# A minibinder for a Flavobacteriaceae cytochrome c

The target is a mono/diheme cytochrome c family protein from Flavobacteriaceae.

Target sequence: MRLYLIVLLIIEYFSFSQNPYSTRDSKNYLSAERTITDTTLTKSIKRGAIIYADFCVQCHMENGDGVRNTYPPLAKADFLLTNKQESIRAIKYGIKGKITVNGGIYNSTMPPLGLYDDEVADVMNYISNSWGNTSKLVTEKDVQLINN

Starting binder sequence: SDEETLEEMLEINEAMKSTHKGILNAVIEAMDAGDDDRAAELKELLSEFLEALSAFRTILLNFIRAMKAKEEEENQ

Modelled complex:
Amino acid sequence: MRLYLIVLLIIEYFSFSQNPYSTRDSKNYLSAERTITDTTLTKSIKRGAIIYADFCVQCHMENGDGVRNTYPPLAKADFLLTNKQESIRAIKYGIKGKITVNGGIYNSTMPPLGLYDDEVADVMNYISNSWGNTSKLVTEKDVQLINN
Amino acid sequence: SDEETLEEMLEINEAMKSTHKGILNAVIEAMDAGDDDRAAELKELLSEFLEALSAFRTILLNFIRAMKAKEEEENQ
């Protein structure tokens, strides 16, 4: 009860922004219909973006830069790009302790997120192909093979 | 109803994310001020709050998945 009241007071302190949803206009309609072929990877990235916004962005930021001395970057991150299996394991099971990313030391806890293996694959594809990153498709089966 | 409960849980989730951002900003401010002891204390609070937020998200995800499974069963 007291925590609920504190949360309600915080909500009242912050103004709700308008829904960022916008109506599709005819210009974007024509462009989208003529040129885009969705691939398995492209569809996975789109699903992964939603997962990232819901679970990851508050720590790793919209630009994937993280927070200095607190949360490691994902954008152009050597850990992510050279340790795919360890990155998958970190999402599935969480990660604790010191890691080094782009020469910076980070010693924070990333708790496990409760995502299904296909959701882990989708967010891996998003972060591995965003902010100048590029990587091959991660499948649900690739994620299933990763154990703690 | 289940839909009203989901809306309340989503609002709580957004408020907890906003609170996490507030604590994180306090960490950054302490680090920028060179107050390393306060930054360390706030990082511990940040970690504990993130664990709580993660636990709430697990509950939220399980609720969403249960609602979707119920809807699929009712539509068969």

The structures here are modelled, so every effect on binding is a prediction rather than a measurement.

## Helix 1 near target T70

Q: Does the V27Q variant gain or lose affinity for the target?

A: It is predicted to lose a great deal. Binder V27, in helix 1, only grazes target T70. Glutamine forms a hydrogen bond with that threonine, but the binder moves: its M31 leaves target R68, while its L50 meets target Y71. The longer, polar side chain may fit only by unsettling its surroundings. The starting design remains the parent.

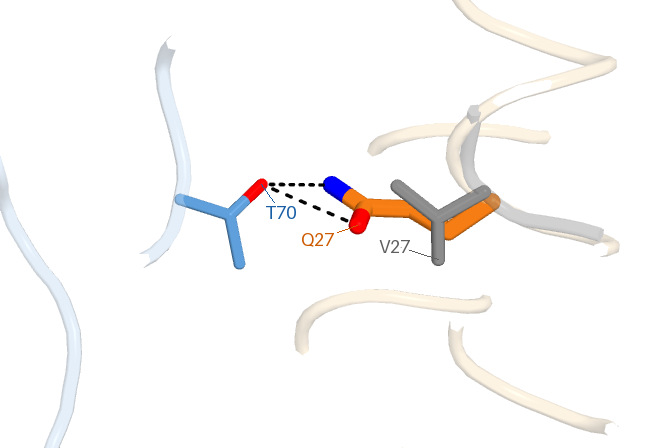
V27Q beside target T70, with the old side chain in gray, the new one in orange and the target in blue. Here and below, any dashes link polar atoms that lie close in one sampled model; only those that persist from model to model count as bonds in the text.

## The middle of helix 2

Q: Does binding survive A52K intact?

A: Yes, predicted binding is about the same. Neither alanine nor lysine makes a lasting target contact from this helix 2 position, which probably explains the tolerance. Elsewhere, binder L6 and L10 reach target S26, L10 also meets target Y29, and binder L50 lets go of target C59. The mutation is not kept.

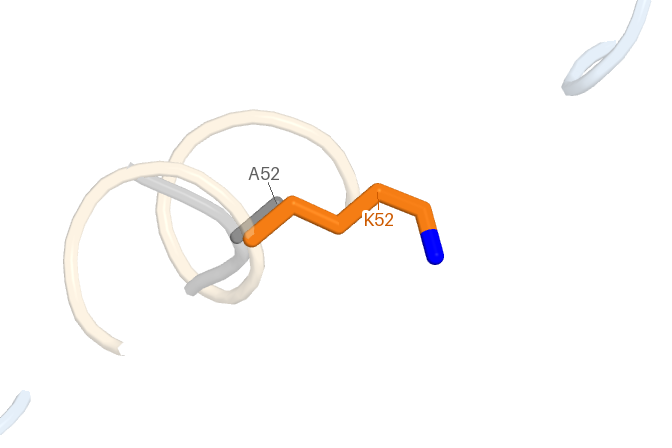
A52K, with the old binder overlaid on the new pose and no target residue near enough to draw.

Q: Does L50P confer improved recognition of the target?

A: No, modelled recognition is far worse. Binder L50 rests against target C59 and P111, whereas proline reaches only P111. Proline also lacks the backbone NH that a helix uses for hydrogen bonding, so it probably strains helix 2 as well as shrinking the hydrophobic contact. Leucine stays.

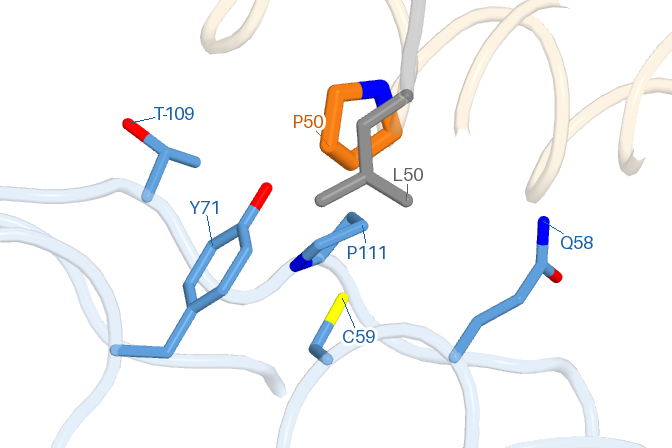
L50P among target Q58, C59, Y71, T109 and P111.

Q: Is S54L tolerated without loss of affinity?

A: No, predicted affinity falls steeply. Binder S54 lies against target P111 and hydrogen bonds to the backbone of P112. Leucine touches target P111 and L113 but cannot make that bond. The binder repositions, losing the hydrogen bond from its R57 to target Q58, which gains one from the backbone of binder K17. The site seems too tight for leucine, and serine stays.

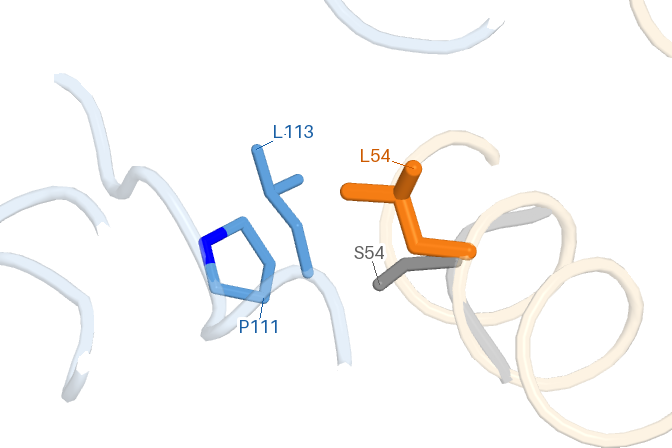
S54L with target P111 and L113, the old binder overlaid on the new pose.

## Helix 2 near target Y116 and E119

Q: I'm deciding whether to order R65H. Does it bind better or worse than the parent?

A: Better; binding is predicted to improve. Binder R65 hydrogen bonds to the backbone of target G114, leans on Y116 and forms a salt bridge with E119. Histidine gives up the G114 bond, but sits against both Y116 and E119 and hydrogen bonds to the latter.

The binder also settles differently. Its N13 and K17 bond to the backbones of target D54 and A53, respectively, although its E14 approaches the like-charged D54 and its L50 leaves target C59. The compact ring may help by allowing this new seating. R65H becomes the parent.

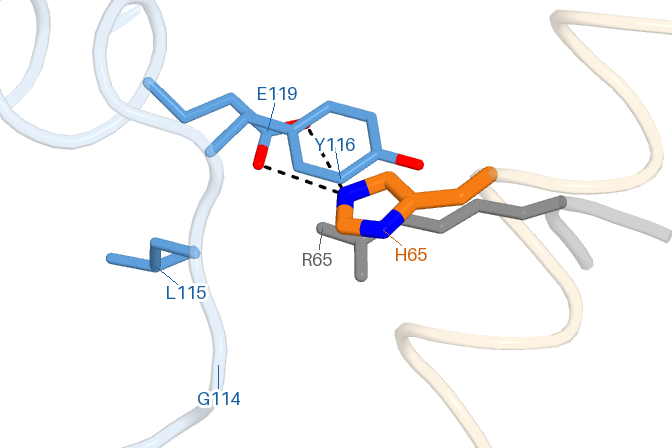
R65H beside target G114, L115, Y116 and E119.

Q: How would you characterise the binding outcome of H65I?

A: Predicted binding is severely impaired. Binder H65 contacts target Y116 and hydrogen bonds to E119, but the isoleucine variant cannot be placed reliably on the target, so its contacts are unknown. Arginine and histidine can both donate a hydrogen bond to glutamate and isoleucine cannot, which suggests that E119 needs a polar partner. Histidine stays.

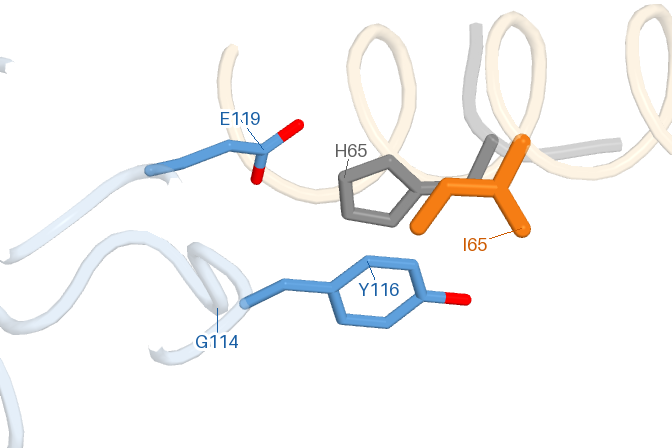
H65I overlaid on the parent's pose, near target G114, Y116 and E119.

## Along helix 1

Q: Does the I28K variant gain or lose affinity?

A: It loses affinity in the prediction. Binder I28 makes a hydrophobic contact with target V67, which lysine scarcely reaches. On the other helix, binder L61 picks up target G114 while binder R57 loses target L113. A flexible, charged side chain is probably a poorer cover for valine than a branched hydrocarbon. The parent keeps I28.

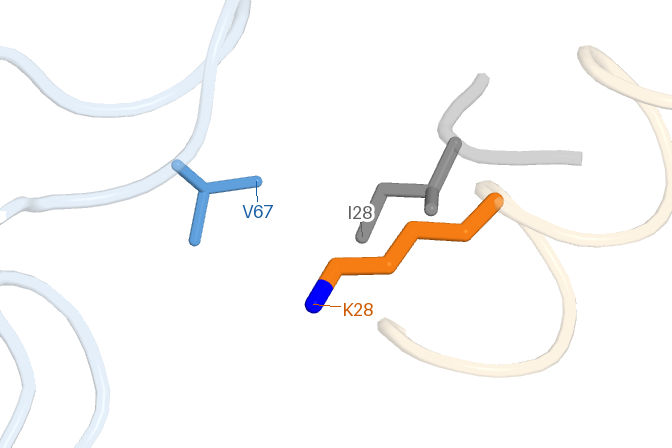
I28K next to target V67.

Q: Does binding come through E14L intact?

A: No, it is predicted to weaken sharply. Binder E14 sits close to target D54, another negative charge. Leucine removes that repulsion and lies against target R24, so the contacts do not explain the loss. The position may prefer a polar side chain in such charged surroundings. E14 is retained.

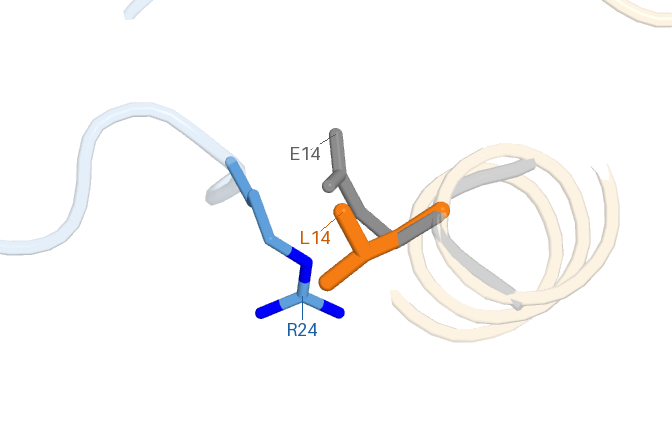
E14L with target R24, the old binder overlaid on the new pose.

Q: Does L24H improve recognition of the target?

A: No, computed recognition worsens greatly. Binder L24 nestles against target V67 and Y71, while histidine contacts M61 and V67. Binder H20 loses both its packing and its hydrogen bond with target Y71, and binder I28 leaves V67. New contacts from binder K17 to target A53 and D54, and from H20 to the backbone of target Q58, do not compensate. Leucine appears to hold the cluster around Y71 together, and it stays.

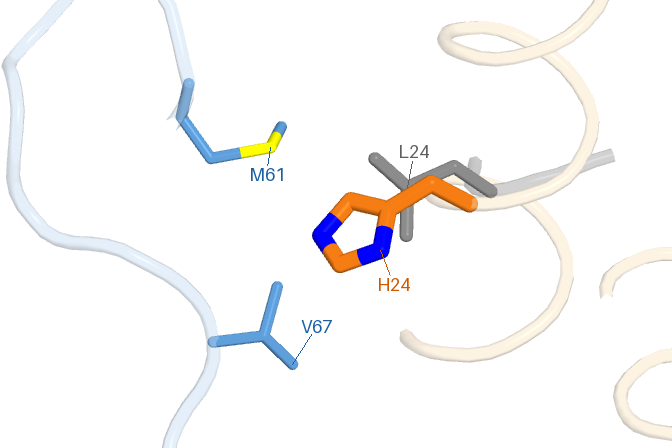
L24H with target M61 and V67, the old binder overlaid on the new pose.

## Helix 2 near target P111 and F55

Q: With H65 now in the parent, is S54L tolerated without loss of affinity?

A: No, the predicted loss is again large. Serine and leucine both touch target P111, but the binder is displaced. Its L61 gains target G114, while its H20 loses the hydrogen bond to target Y71, its L46 leaves Y71 and its L50 leaves P111. Serine makes no bond to target P112 in this parent, so excess bulk is the likelier explanation for both S54L results. S54 stays.

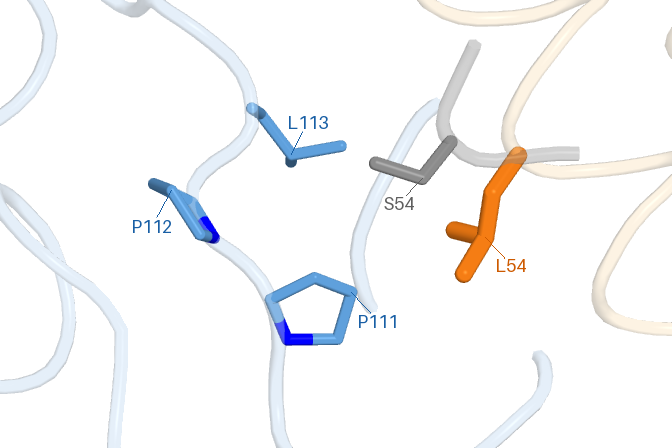
S54L beside target P111, P112 and L113.

Q: I'm weighing an order for R57Q. Does it bind better or worse than the parent?

A: Better; modelled binding improves. Binder R57 hydrogen bonds to target Q58 and the backbones of D54 and F55, and lies along F55 and L113. Glutamine preserves all of this except the F55 backbone bond. Binder H20 gains a bond to the backbone of target Q58, and binder L50 trades target P111 for C59 and Y71. The shorter, neutral amide may do the essential polar work while letting its neighbours fit more closely. R57Q+R65H becomes the parent.

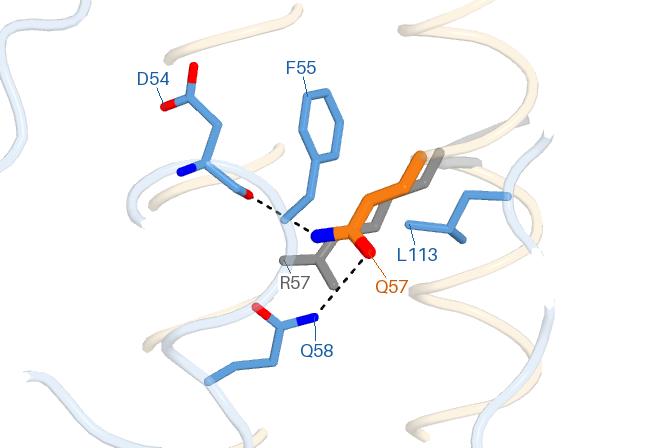
R57Q with target D54, F55, Q58 and L113, the old binder overlaid on the new pose.

## Helix 1 and the target's N-terminal region

Q: How would you describe the binding outcome of T19Y?

A: Predicted binding is essentially unchanged. Binder T19 has no persistent partner, whereas tyrosine reaches target I6 and I10. Binder A15 also meets target F14, and binder F49 and A52 meet target L3. All these additions involve the target's hydrophobic N-terminal stretch, where extra contact apparently earns little. The mutation is not carried forward.

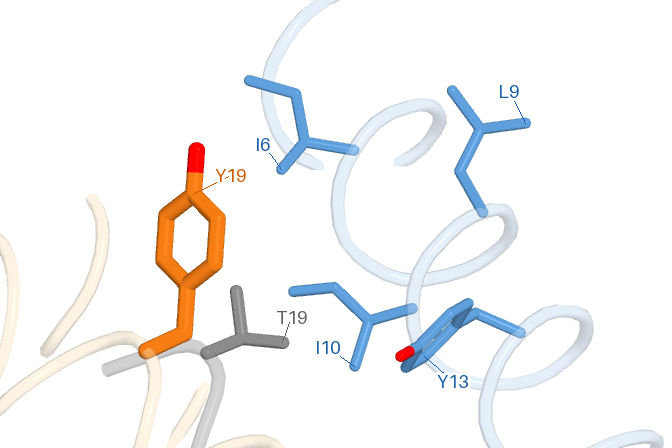
T19Y near target I6, L9, I10 and Y13.

Q: Does the E14R variant gain or lose affinity for the target?

A: Neither; expected affinity is about the same. In this parent, binder E14 touches target R24 and remains near D54. Arginine instead forms a salt bridge with target D25, while binder K17 gains a bond to the D54 backbone and binder L10 loses R24. Since either charge serves and leucine fares badly, polarity may matter more here than the sign of the charge. The parent keeps E14.

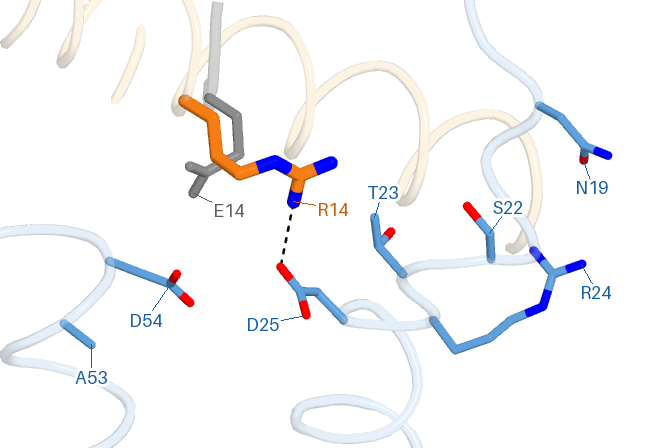
E14R among nearby target residues, including R24, D25, A53 and D54.

## Helix 2 from position 44 to 58

Q: Does binding survive T58V intact?

A: Yes, it is predicted to hold steady. Binder T58 hydrogen bonds to the backbone of target L113. Valine, similar in shape but with a methyl in place of the hydroxyl, makes a nonpolar contact with the same residue. The two interactions seem roughly interchangeable, and threonine stays.

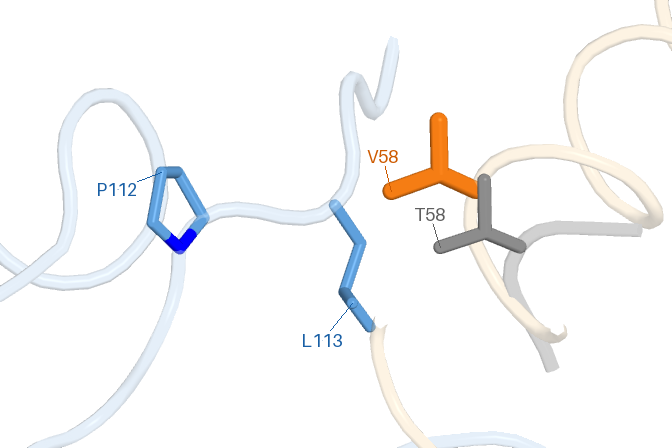
T58V beside target P112 and L113.

Q: Does E44S confer improved recognition of the target?

A: No; predicted recognition is largely unaffected. Binder position 44 has no stable contact with the target as either glutamate or serine, so shortening the side chain and removing its charge probably changes little at the interface. The parent stands.

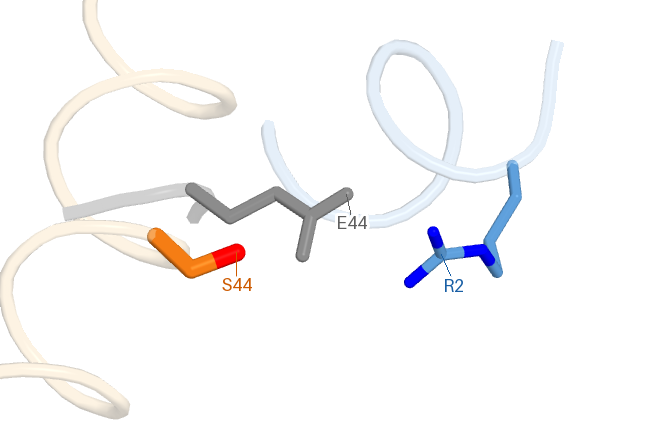
E44S with target R2.

Q: Is L53R tolerated without loss of affinity?

A: No, computed affinity drops heavily. Leucine and arginine both contact target Q58, but binder H20 loses its bond to the Q58 backbone along with its packing and hydrogen bond to target Y71. Binder K17 and I64 gain target V57 and F55, respectively, without making up for it. The long, charged side chain probably disturbs H20, echoing the loss of Y71 contacts with L24H. Leucine stays.

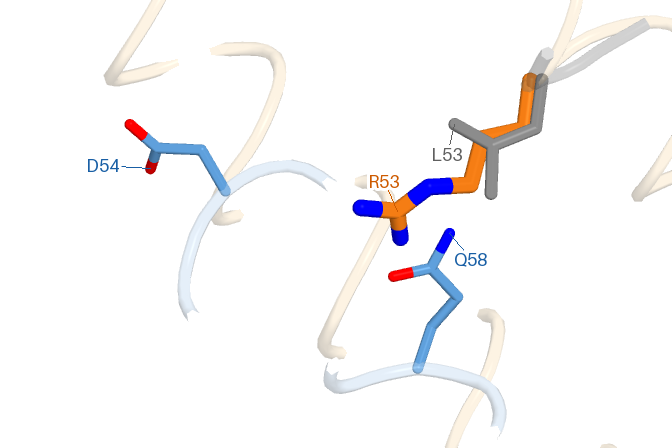
L53R beside target D54 and Q58.

Q: I'm considering ordering E44R. Does it bind better or worse than the parent?

A: Neither; predicted binding is about the same. Arginine, like glutamate and serine, finds no steady partner from binder position 44. Elsewhere, binder T58 loses its bond to the backbone of target L113 and binder E71 loses its salt bridge with target R34, suggesting that neither is essential. The mutation is not kept.

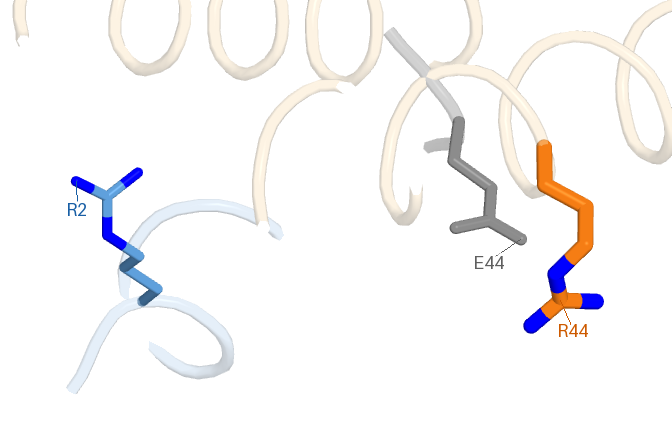
E44R with target R2.

## The whole interface

The best design is R57Q+R65H, which is predicted to bind far better than the starting binder.

Final binder sequence: SDEETLEEMLEINEAMKSTHKGILNAVIEAMDAGDDDRAAELKELLSEFLEALSAFQTILLNFIHAMKAKEEEENQ

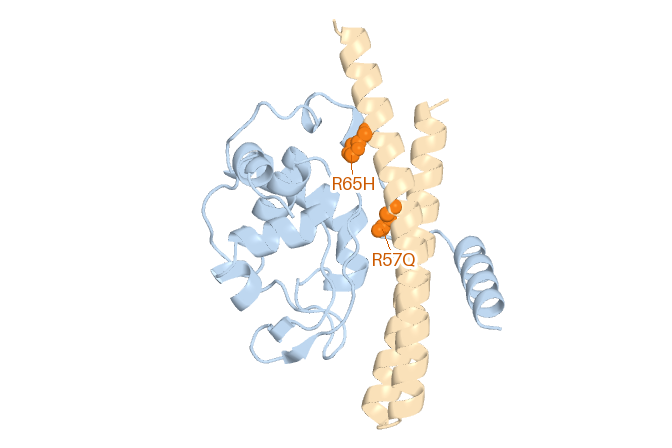
The final complex, with the target in pale blue, the binder in pale orange and the R57Q and R65H side chains as orange spheres.

The predictions favor a binder that keeps a close hold on target Q58, V67 and Y71. Binder H20 supplies a ring and hydrogen bonds, supported by hydrophobic side chains at L24, I28, L50 and L53. Several of the largest predicted losses coincide with H20 losing its bond to Y71.

Along helix 2, they favor a small residue at binder position 54 against target P111, and compact hydrogen-bonding residues at 57 and 65: glutamine facing target D54, F55 and Q58, and histidine facing target Y116 and E119. Binder position 14, in helix 1, accepts either charge. Positions 19, 44, 52 and 58 tolerate the replacements tried, with no clear predicted gain.

The changes to avoid in the binder are proline at 50, extra bulk at 54, glutamine at 27, polar or charged replacements at 24, 28 and 53, and purely hydrophobic side chains at 14 and 65. A new local contact is a poor guide by itself, because the modelled outcome often tracks what happens to the rest of the interface.